Substitutions in a minibinder against a viral tail protein

The target was a tail protein from a viral metagenome.

Target sequence: MAVTKLAGQGRQNGYNTCVIADEGTTSAAVDTEGYGITGLLIPTIDTANLTFTVSNLSDGTFYTVKDMDGSTFTITAGTGAFAVGSDDLSPLFGYRFIKVVSSATQSTAAVTFTFTLKG

Starting binder sequence: MSFEEFQREFARRLARKVQEMRAQGEPLTNKTLSRAARAAMEEIGYRGQRANEFALRLVQRYLQQ

Backbone model:
């Protein structure tokens, strides 16, 4: 689950992925390896709210990410693939391991989320 | 198109698709309703988080029936 580094960038750019398996709701943890998150690529999914749990330990407790107002940080998806930029992902900054959680079972196919990263 | 216009048009198209699904004996599941919602959204061409949220709300409503 190592970060894939991309050639030809001035700063080190890369990405890593996590998957919600077919018939699943929760991905395995993506390891950001301490890189900064620049984006999240969200595929078409069965319609659901996406929420996130985080930890700095791969085998530690994962905590639900909240917005500053105390609401669960949520991205709603399902009607098409789209990208989310870093300005909207700030609640995820600073954590090494992230899981994506779907409010509904993903029954069409396994879905892969891509976190774009910079060093 | 305004979001209010989108809501009316999306609800109308999704209801039609659900009616067709019921007539064909297709089960109403999160998967099948999501497919129908996506098709309705594509027909209208409206996009965004508010559209996704409204689509989810309607899908959940049909699942509770």
């Amino acid at each position: 689950m190592a970060v894939t580094k991309l050639a030809g960038q001035g700063r080190q750019n890369g990405y890593n992925t996590c998957v919600i398996a077919d018939e699943g709701t929760t991905s395995a943890a993506v390891d950001t390896e301490g890189y900064g998150i620049t984006g999240l690529l969200i595929p078409t999914i069965d319609t659901a709210n996406l929420t996130f749990t985080v930890s700095n330990l791969s085998d530690g407790t994962f905590y639900t990410v909240k917005d500053m107002d105390g609401s669960t940080f949520t991205i709603t998806a399902g009607t098409g693939a789209f990208a989310v930029g870093s300005d909207d992902l700030s609640p995820l900054f600073g954590y090494r391991f992230i899981k994506v959680v779907s409010s509904a079972t993903q029954s069409t196919a396994a879905v892969t989320f891509t976190f774009t990263l910079k060093g | 198109m305004s979001f209010e216009e989108f809501q009316r048009e999306f609800a109308r198209r999704l209801a039609r698709k659900v009616q067709e699904m019921r007539a064909q004996g297709e089960p109403l599941t999160n998967k099948t309703l999501s497919r129908a919602a996506r098709a309705a959204m594509e027909e209208i061409g409206y996009r965004g988080q508010r559209a996704n949220e409204f689509a989810l709300r309607l899908v959940q409503r049909y699942l509770q029936q």

Every structure and every effect on binding described here was computed, and none was measured.

The first candidate changed binder methionine 41 to alanine, leucine 56 to phenylalanine, valine 59 to isoleucine and glutamine 64 to alanine. It was predicted to improve binding and became the parent, the best design so far, on which further candidates were built and judged. On helix 3, Phe56 lay against target Thr47, Ala48, Asn49 and Thr76, as leucine had, while Ile59 newly reached Thr47. The larger side chains may have covered this patch more fully, although no substitution was tested alone. Ala41 on helix 2 still touched target Thr79, and position 64 stayed outside the interface. Binder Asn30 and Asn52 gained hydrogen bonds to the target backbone at Thr47 and Thr79, respectively.

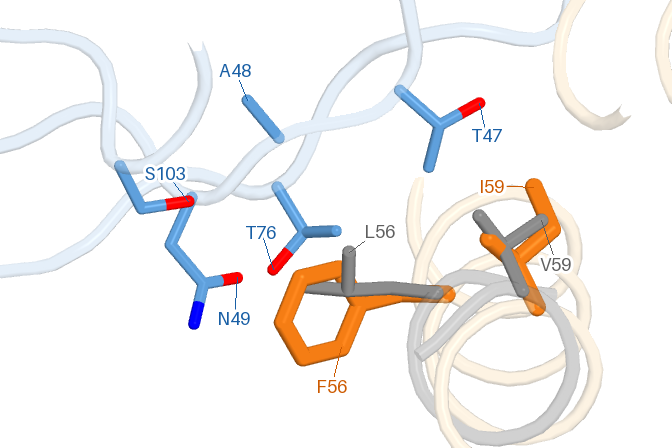
Leucine 56 to phenylalanine and valine 59 to isoleucine near target Thr47, Ala48, Asn49 and Thr76, with old side chains gray, new ones orange and target residues blue. In every panel, a dashed line is a polar contact in that particular model; the text follows the consensus of the predictions, so the two can differ.

Changing arginine 50 to lysine, glutamate 53 to lysine and arginine 57 to serine, all on helix 3, was predicted to improve binding, and this candidate became the parent. Lys53 rested against target Thr76 just as glutamate had, and positions 50 and 57 had no lasting contact before or after. The contacts did not explain the gain.

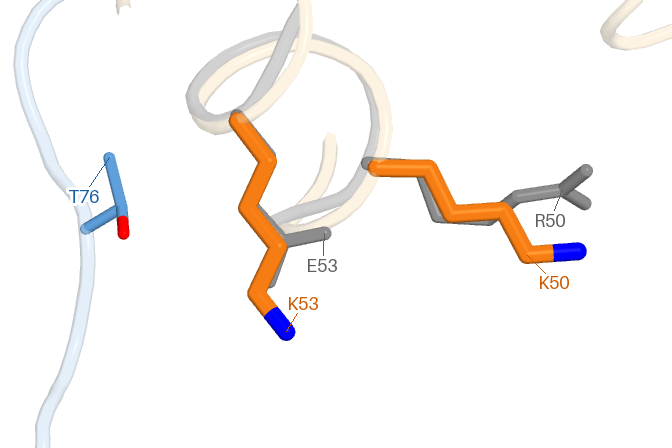
Glutamate 53 to lysine and arginine 50 to lysine, with target Thr76.

The next candidate changed lysine 53 to isoleucine, phenylalanine 56 to tryptophan and isoleucine 59 to leucine, and was predicted to impair binding. Ile53 and Leu59 kept their respective target partners, Thr76 and Thr47, whereas Trp56 gave up Thr76 and reached target Ser103. The bulkier ring may have fitted the patch less well, and the parent was retained.

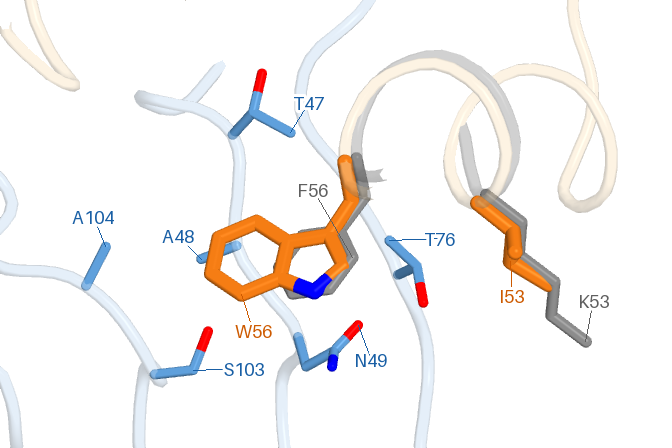
Phenylalanine 56 to tryptophan and lysine 53 to isoleucine near target Thr47, Thr76 and Ser103.

Together, serine 34 to asparagine, alanine 41 to tyrosine and asparagine 52 to methionine were predicted to impair binding greatly. The candidate could not be placed reliably on the target. In the parent, Ser34 had hydrogen-bonded to target Thr47, and Asn52 to target Thr76 and Thr79. Methionine cannot reproduce an amide's hydrogen bonds, and the larger residues at 34 and 41 may also have crowded the interface.

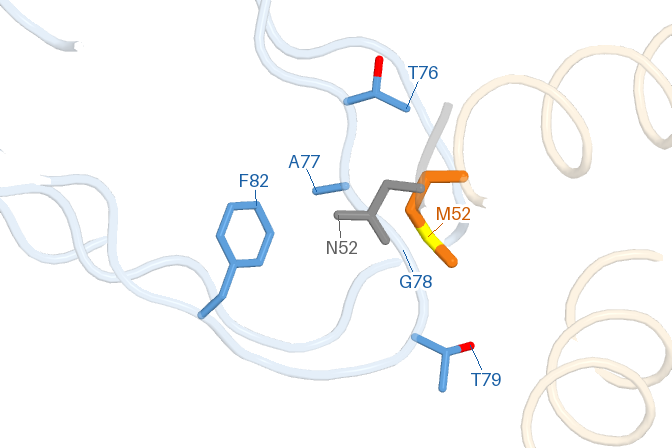
Asparagine 52 to methionine beside target Thr76 to Thr79 and Phe82.

A candidate combining lysine 31 to phenylalanine, arginine 47 to alanine and asparagine 52 to leucine was predicted to impair binding severely. Phe31 still met target Ser107 and Thr108, while the binder's loop residue 47 lost a glancing contact. Leu52 touched target Ala77, Gly78 and Phe82 but formed none of asparagine's hydrogen bonds, suggesting that nonpolar contact was a poor exchange for them. Binder Ser34 also lost a hydrogen bond to target Thr47, and binder Ala41 and Gln49 no longer packed closely with the target.

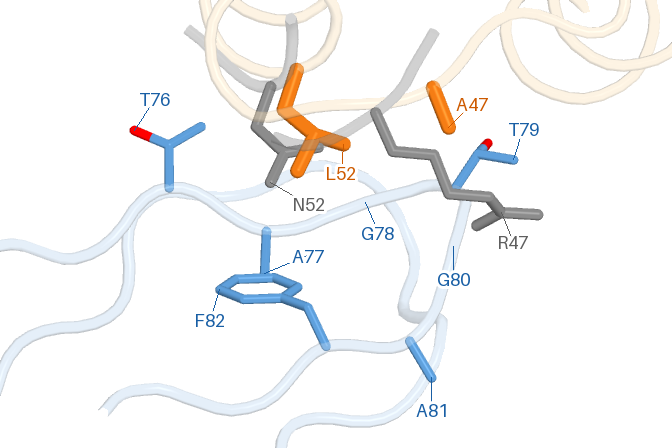
Asparagine 52 to leucine and arginine 47 to alanine along target Thr76 to Phe82.

Arginine 38 to asparagine, glutamine 49 to proline, lysine 53 to glutamate and phenylalanine 56 to valine came next, and were predicted to impair binding greatly. No trustworthy arrangement of the complex emerged. The parent's Arg38 and Gln49 had hydrogen-bonded to the target backbone at Ile45 and Thr76. Asparagine's shorter reach and proline's lack of a donor could have removed those bonds, while valine offered less surface than phenylalanine.

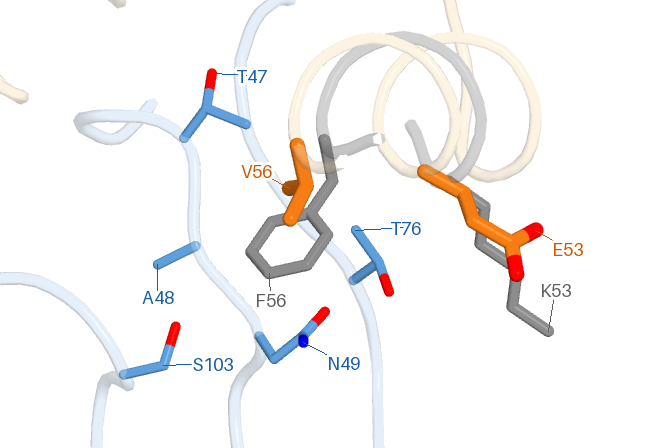
Phenylalanine 56 to valine and lysine 53 to glutamate near target Thr47, Asn49 and Thr76.

Changing arginine 35 to alanine, tyrosine 46 to phenylalanine and phenylalanine 54 to alanine was predicted to improve binding, and all three passed into the new parent. These positions, in helix 2, a loop and helix 3 respectively, had no persistent contact with the target in either design. Binder Asn52 nevertheless gained a hydrogen bond to the backbone of target Gly78, while binder Gln49 lost its packing against Thr76 but kept its hydrogen bond. The benefit was presumably indirect, perhaps through a small adjustment of the helices.

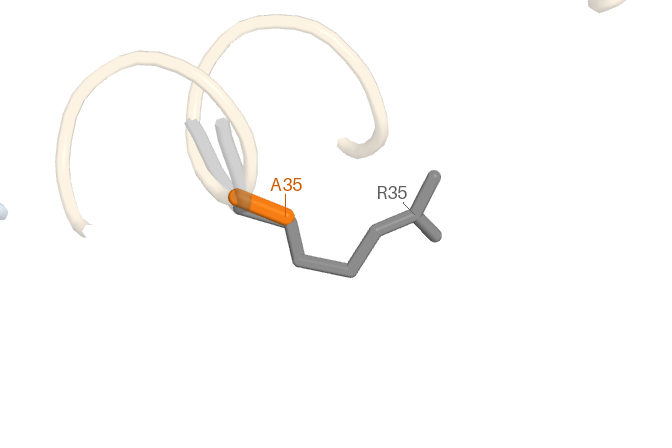
Arginine 35 to alanine, with no target residue near enough to be drawn.

The following candidate changed asparagine 30 to valine, glutamine 49 to serine and isoleucine 59 to lysine. It was predicted to impair binding severely, and its position on the target was uncertain. Valine's side chain could not replace the hydrogen bond from Asn30 to the backbone of target Thr47, and serine was perhaps too short to reach that of Thr76. Lysine also introduced a charge where Ile59 had leaned on target Thr47.

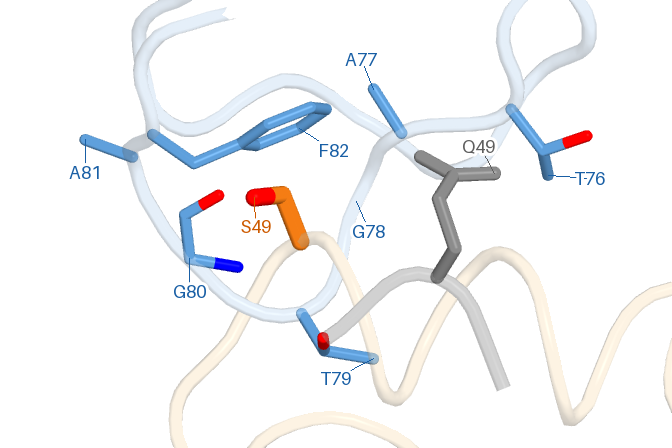
Glutamine 49 to serine, overlaid on the parent's pose, beside target Thr76 to Phe82.

Glutamine 49 to asparagine, asparagine 52 to threonine and isoleucine 59 to valine were jointly predicted to impair binding greatly. The modelled complex was too uncertain for new contacts to be read. Each substitution preserved broad chemical character but shortened the reach of a side chain that had met the target, at Thr76 to Thr79 or at Thr47. Geometry therefore seemed to matter as well as polarity.

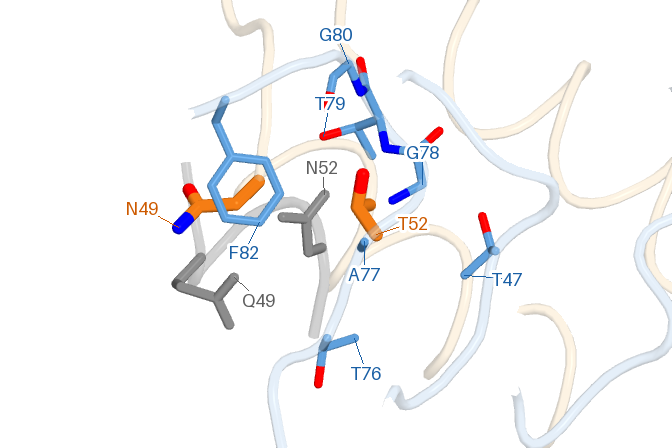
Asparagine 52 to threonine and glutamine 49 to asparagine, overlaid on the parent's pose, near target Thr76 to Gly80.

With alanine 41 to methionine, asparagine 52 to aspartate and phenylalanine 56 to valine, the next candidate was predicted to impair binding severely. Met41 still touched target Thr79. Asp52 kept hydrogen bonds to Thr79 but lost those to the target backbone at Thr76 and Gly78, plausibly because a carboxylate accepts hydrogen bonds but cannot donate them. Val56 retained target Thr47 and Ala48 but fell short of Asn49 and Thr76, so the losses were shared between positions.

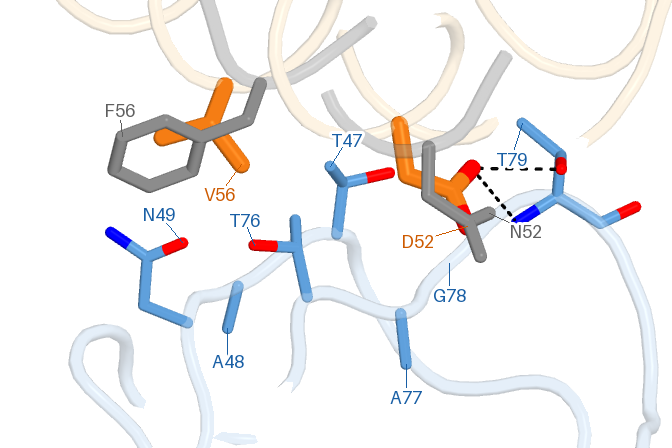
Asparagine 52 to aspartate and phenylalanine 56 to valine near target Thr47 to Asn49 and Thr76 to Thr79.

The combination of lysine 31 to arginine, lysine 53 to glutamate and phenylalanine 56 to methionine was predicted to impair binding greatly. Arg31 added a contact with target Asp46, and Glu53 stayed against target Thr76. Met56, however, lost target Asn49 and Thr76, as though a flexible chain covered less of the patch than a flat ring. Binder Ala41 also parted from target Thr79, and binder Asn52 lost its bond to Gly78.

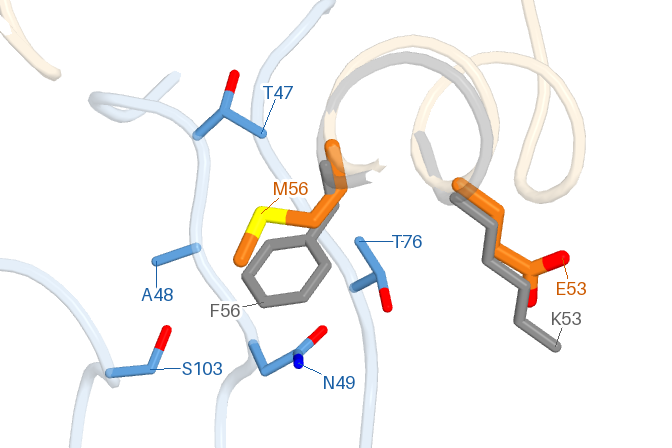
Phenylalanine 56 to methionine and lysine 53 to glutamate near target Thr47, Asn49 and Thr76.

Another candidate joined serine 34 to asparagine with lysine 53 to tyrosine and phenylalanine 56 to methionine, and was predicted to impair binding severely. It yielded no dependable bound structure. The parent's small Ser34 had sat close against target Asp46 and Thr47, hydrogen-bonding to the latter, and an amide may not have fitted there. Removal of the Phe56 ring was another possible cause.

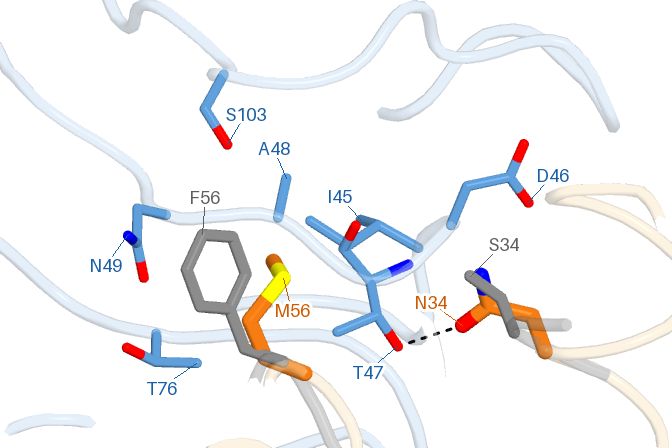
Phenylalanine 56 to methionine and serine 34 to asparagine along target Ile45 to Asn49.

Changing arginine 38 to leucine, asparagine 52 to leucine and alanine 55 to tyrosine was predicted to impair binding greatly, and left the binder's placement unresolved. Neither leucine could supply the side-chain hydrogen bonds that Arg38 and Asn52 had made to the target backbone. Tyrosine may also have been too large where Ala55 had only grazed target Thr47 and Thr79.

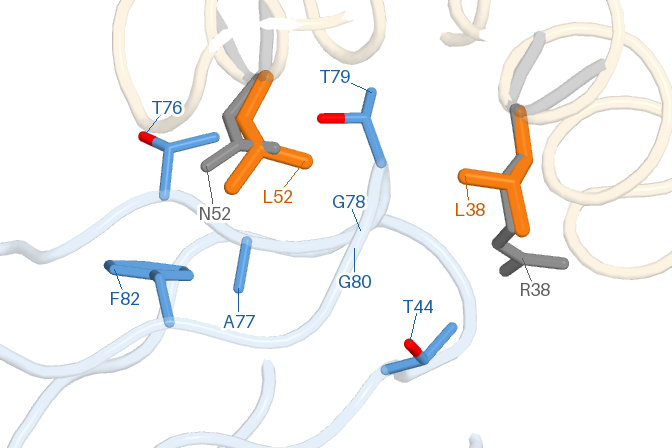
Asparagine 52 to leucine and arginine 38 to leucine, overlaid on the parent's pose, near target Thr44 and Thr76 to Gly80.

Arginine 38 to glutamine, asparagine 52 to histidine and phenylalanine 56 to histidine were together predicted to impair binding, though less than the preceding set. Gln38 preserved arginine's bonds to the target backbone at Ile45 and Gly78, and His56 kept phenylalanine's partners. His52 bonded to target Gly78 and Thr79 and spread onto Gly80 and Phe82, but lost the bond to Thr76. Binder Ser34 also lost its packing against target Thr47. Keeping hydrogen-bond donors and a ring may have limited the damage, but the parent stood.

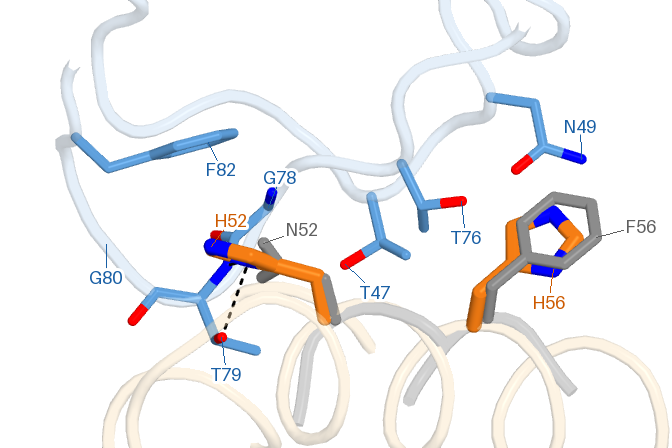
Asparagine 52 to histidine and phenylalanine 56 to histidine near target Thr47, Thr76, Gly78 and Thr79.

A candidate carrying asparagine 30 to isoleucine, arginine 38 to lysine and phenylalanine 56 to tyrosine was predicted to impair binding severely. Ile30 exchanged a hydrogen bond to target Thr47 for contact with Ala104. Lys38 remained against target Thr44 and Thr79 without bonding to the backbone, suggesting that positive charge alone was insufficient. Tyr56 kept the ring's contacts, but binder Ser34 and Asn52 lost hydrogen bonding to target Thr47, in part, and Gly78, respectively.

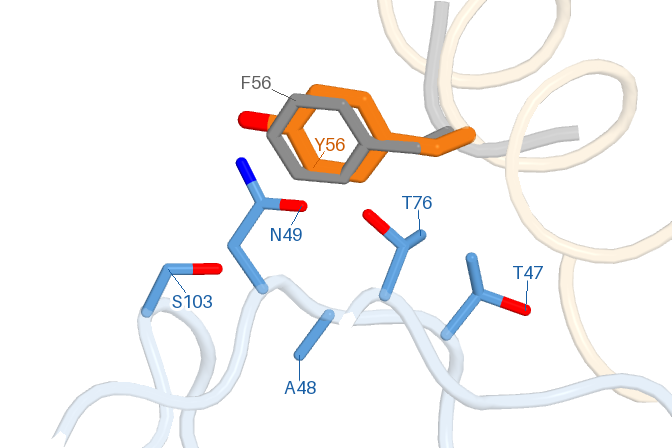
Phenylalanine 56 to tyrosine near target Thr47, Ala48, Asn49 and Thr76.

Alanine 51 to leucine, lysine 53 to alanine and phenylalanine 56 to tyrosine were predicted to impair binding greatly. Leu51 lost a faint contact with target Thr79, and Ala53 only brushed Thr76. Tyr56 again kept phenylalanine's partners, and binder Ser34 again lost packing and a hydrogen bond at target Thr47. This recurrence hinted that the added hydroxyl shifted the binder, although tyrosine was never tested alone. Binder Arg38 also lost its bond to target Gly78, while binder Gln49 gained contact with Phe82.

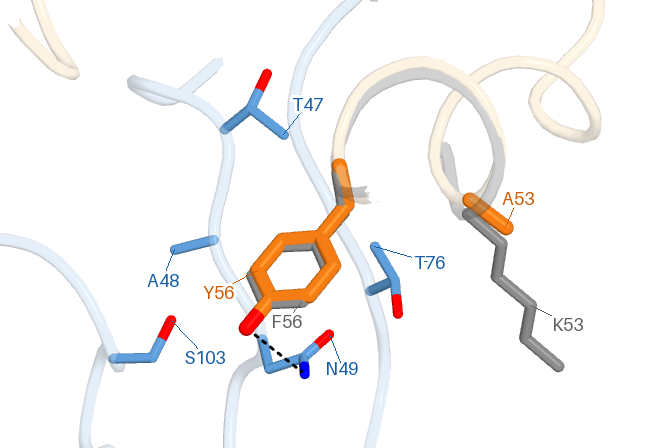
Phenylalanine 56 to tyrosine and lysine 53 to alanine near target Thr47, Asn49 and Thr76.

Changing arginine 38 to asparagine, lysine 53 to threonine and phenylalanine 56 to asparagine was predicted to impair binding severely. Asn38 bonded to the backbone of target Thr79 but no longer reached Thr44, Ile45 or Gly78. Thr53 scarcely met target Thr76, and Asn56 retained only Thr47. Although binder Gln49 regained packing against target Thr76, binder Asn30, Lys31 and Ser34 all lost interactions. The shorter side chains apparently could not span the same surface.

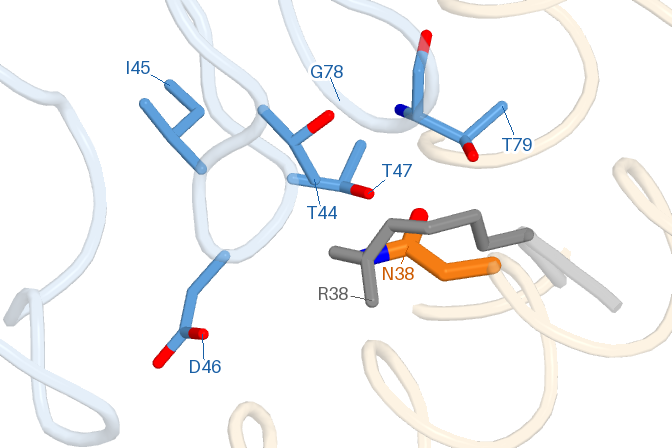
Arginine 38 to asparagine near target Thr44, Ile45, Gly78 and Thr79.

The best design overall was the seventh candidate, which added its substitutions to those of the first and second. It was predicted to bind far better than the starting design, and its interface was modelled with confidence.

Final binder sequence: MSFEEFQREFARRLARKVQEMRAQGEPLTNKTLSAAARAAAEEIGFRGQKANKAAFSLIQRYLAQ

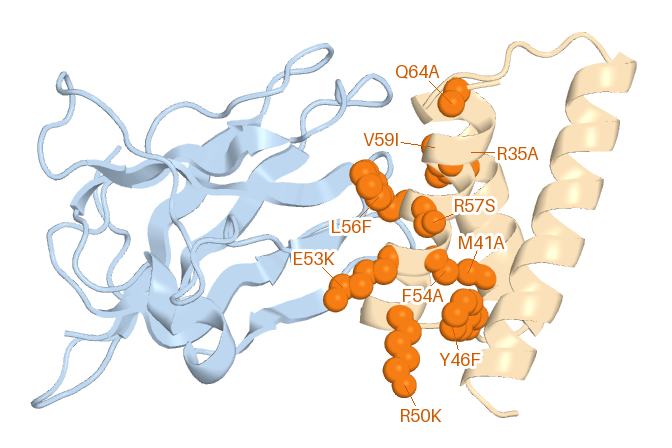
The final complex, with the target pale blue, the binder pale orange and side chains that differ from the start shown as orange spheres.

The predictions favored a binder whose second and third helices offered hydrogen bonds to the target backbone along Thr44 to Thr47 and Thr76 to Thr79. Binder Asn30 and the small Ser34 served target Thr47, the long donor Arg38 bridged target Ile45 and Gly78, and binder Gln49 reached Thr76. Binder Asn52, able both to donate and to accept, engaged target Thr76, Gly78 and Thr79, and every candidate that replaced it fared worse. Around these bonds, the favored binder had a plain aromatic ring at Phe56, a branched hydrophobic residue at Ile59 and a small one at Ala41, with the long chains of Lys31 against target Ser107 and Thr108 and of Lys53 against Thr76.

The predictions disfavored candidates with nonpolar residues at binder positions 30, 38 or 52, asparagine at 34, shorter side chains at 49, or a smaller, more flexible or bulkier replacement for Phe56. Because substitutions always came in groups, each of these preferences remained an inference. Overall, predicted binding improved when the hydrogen-bonding residues were left intact and the positions around them were adjusted.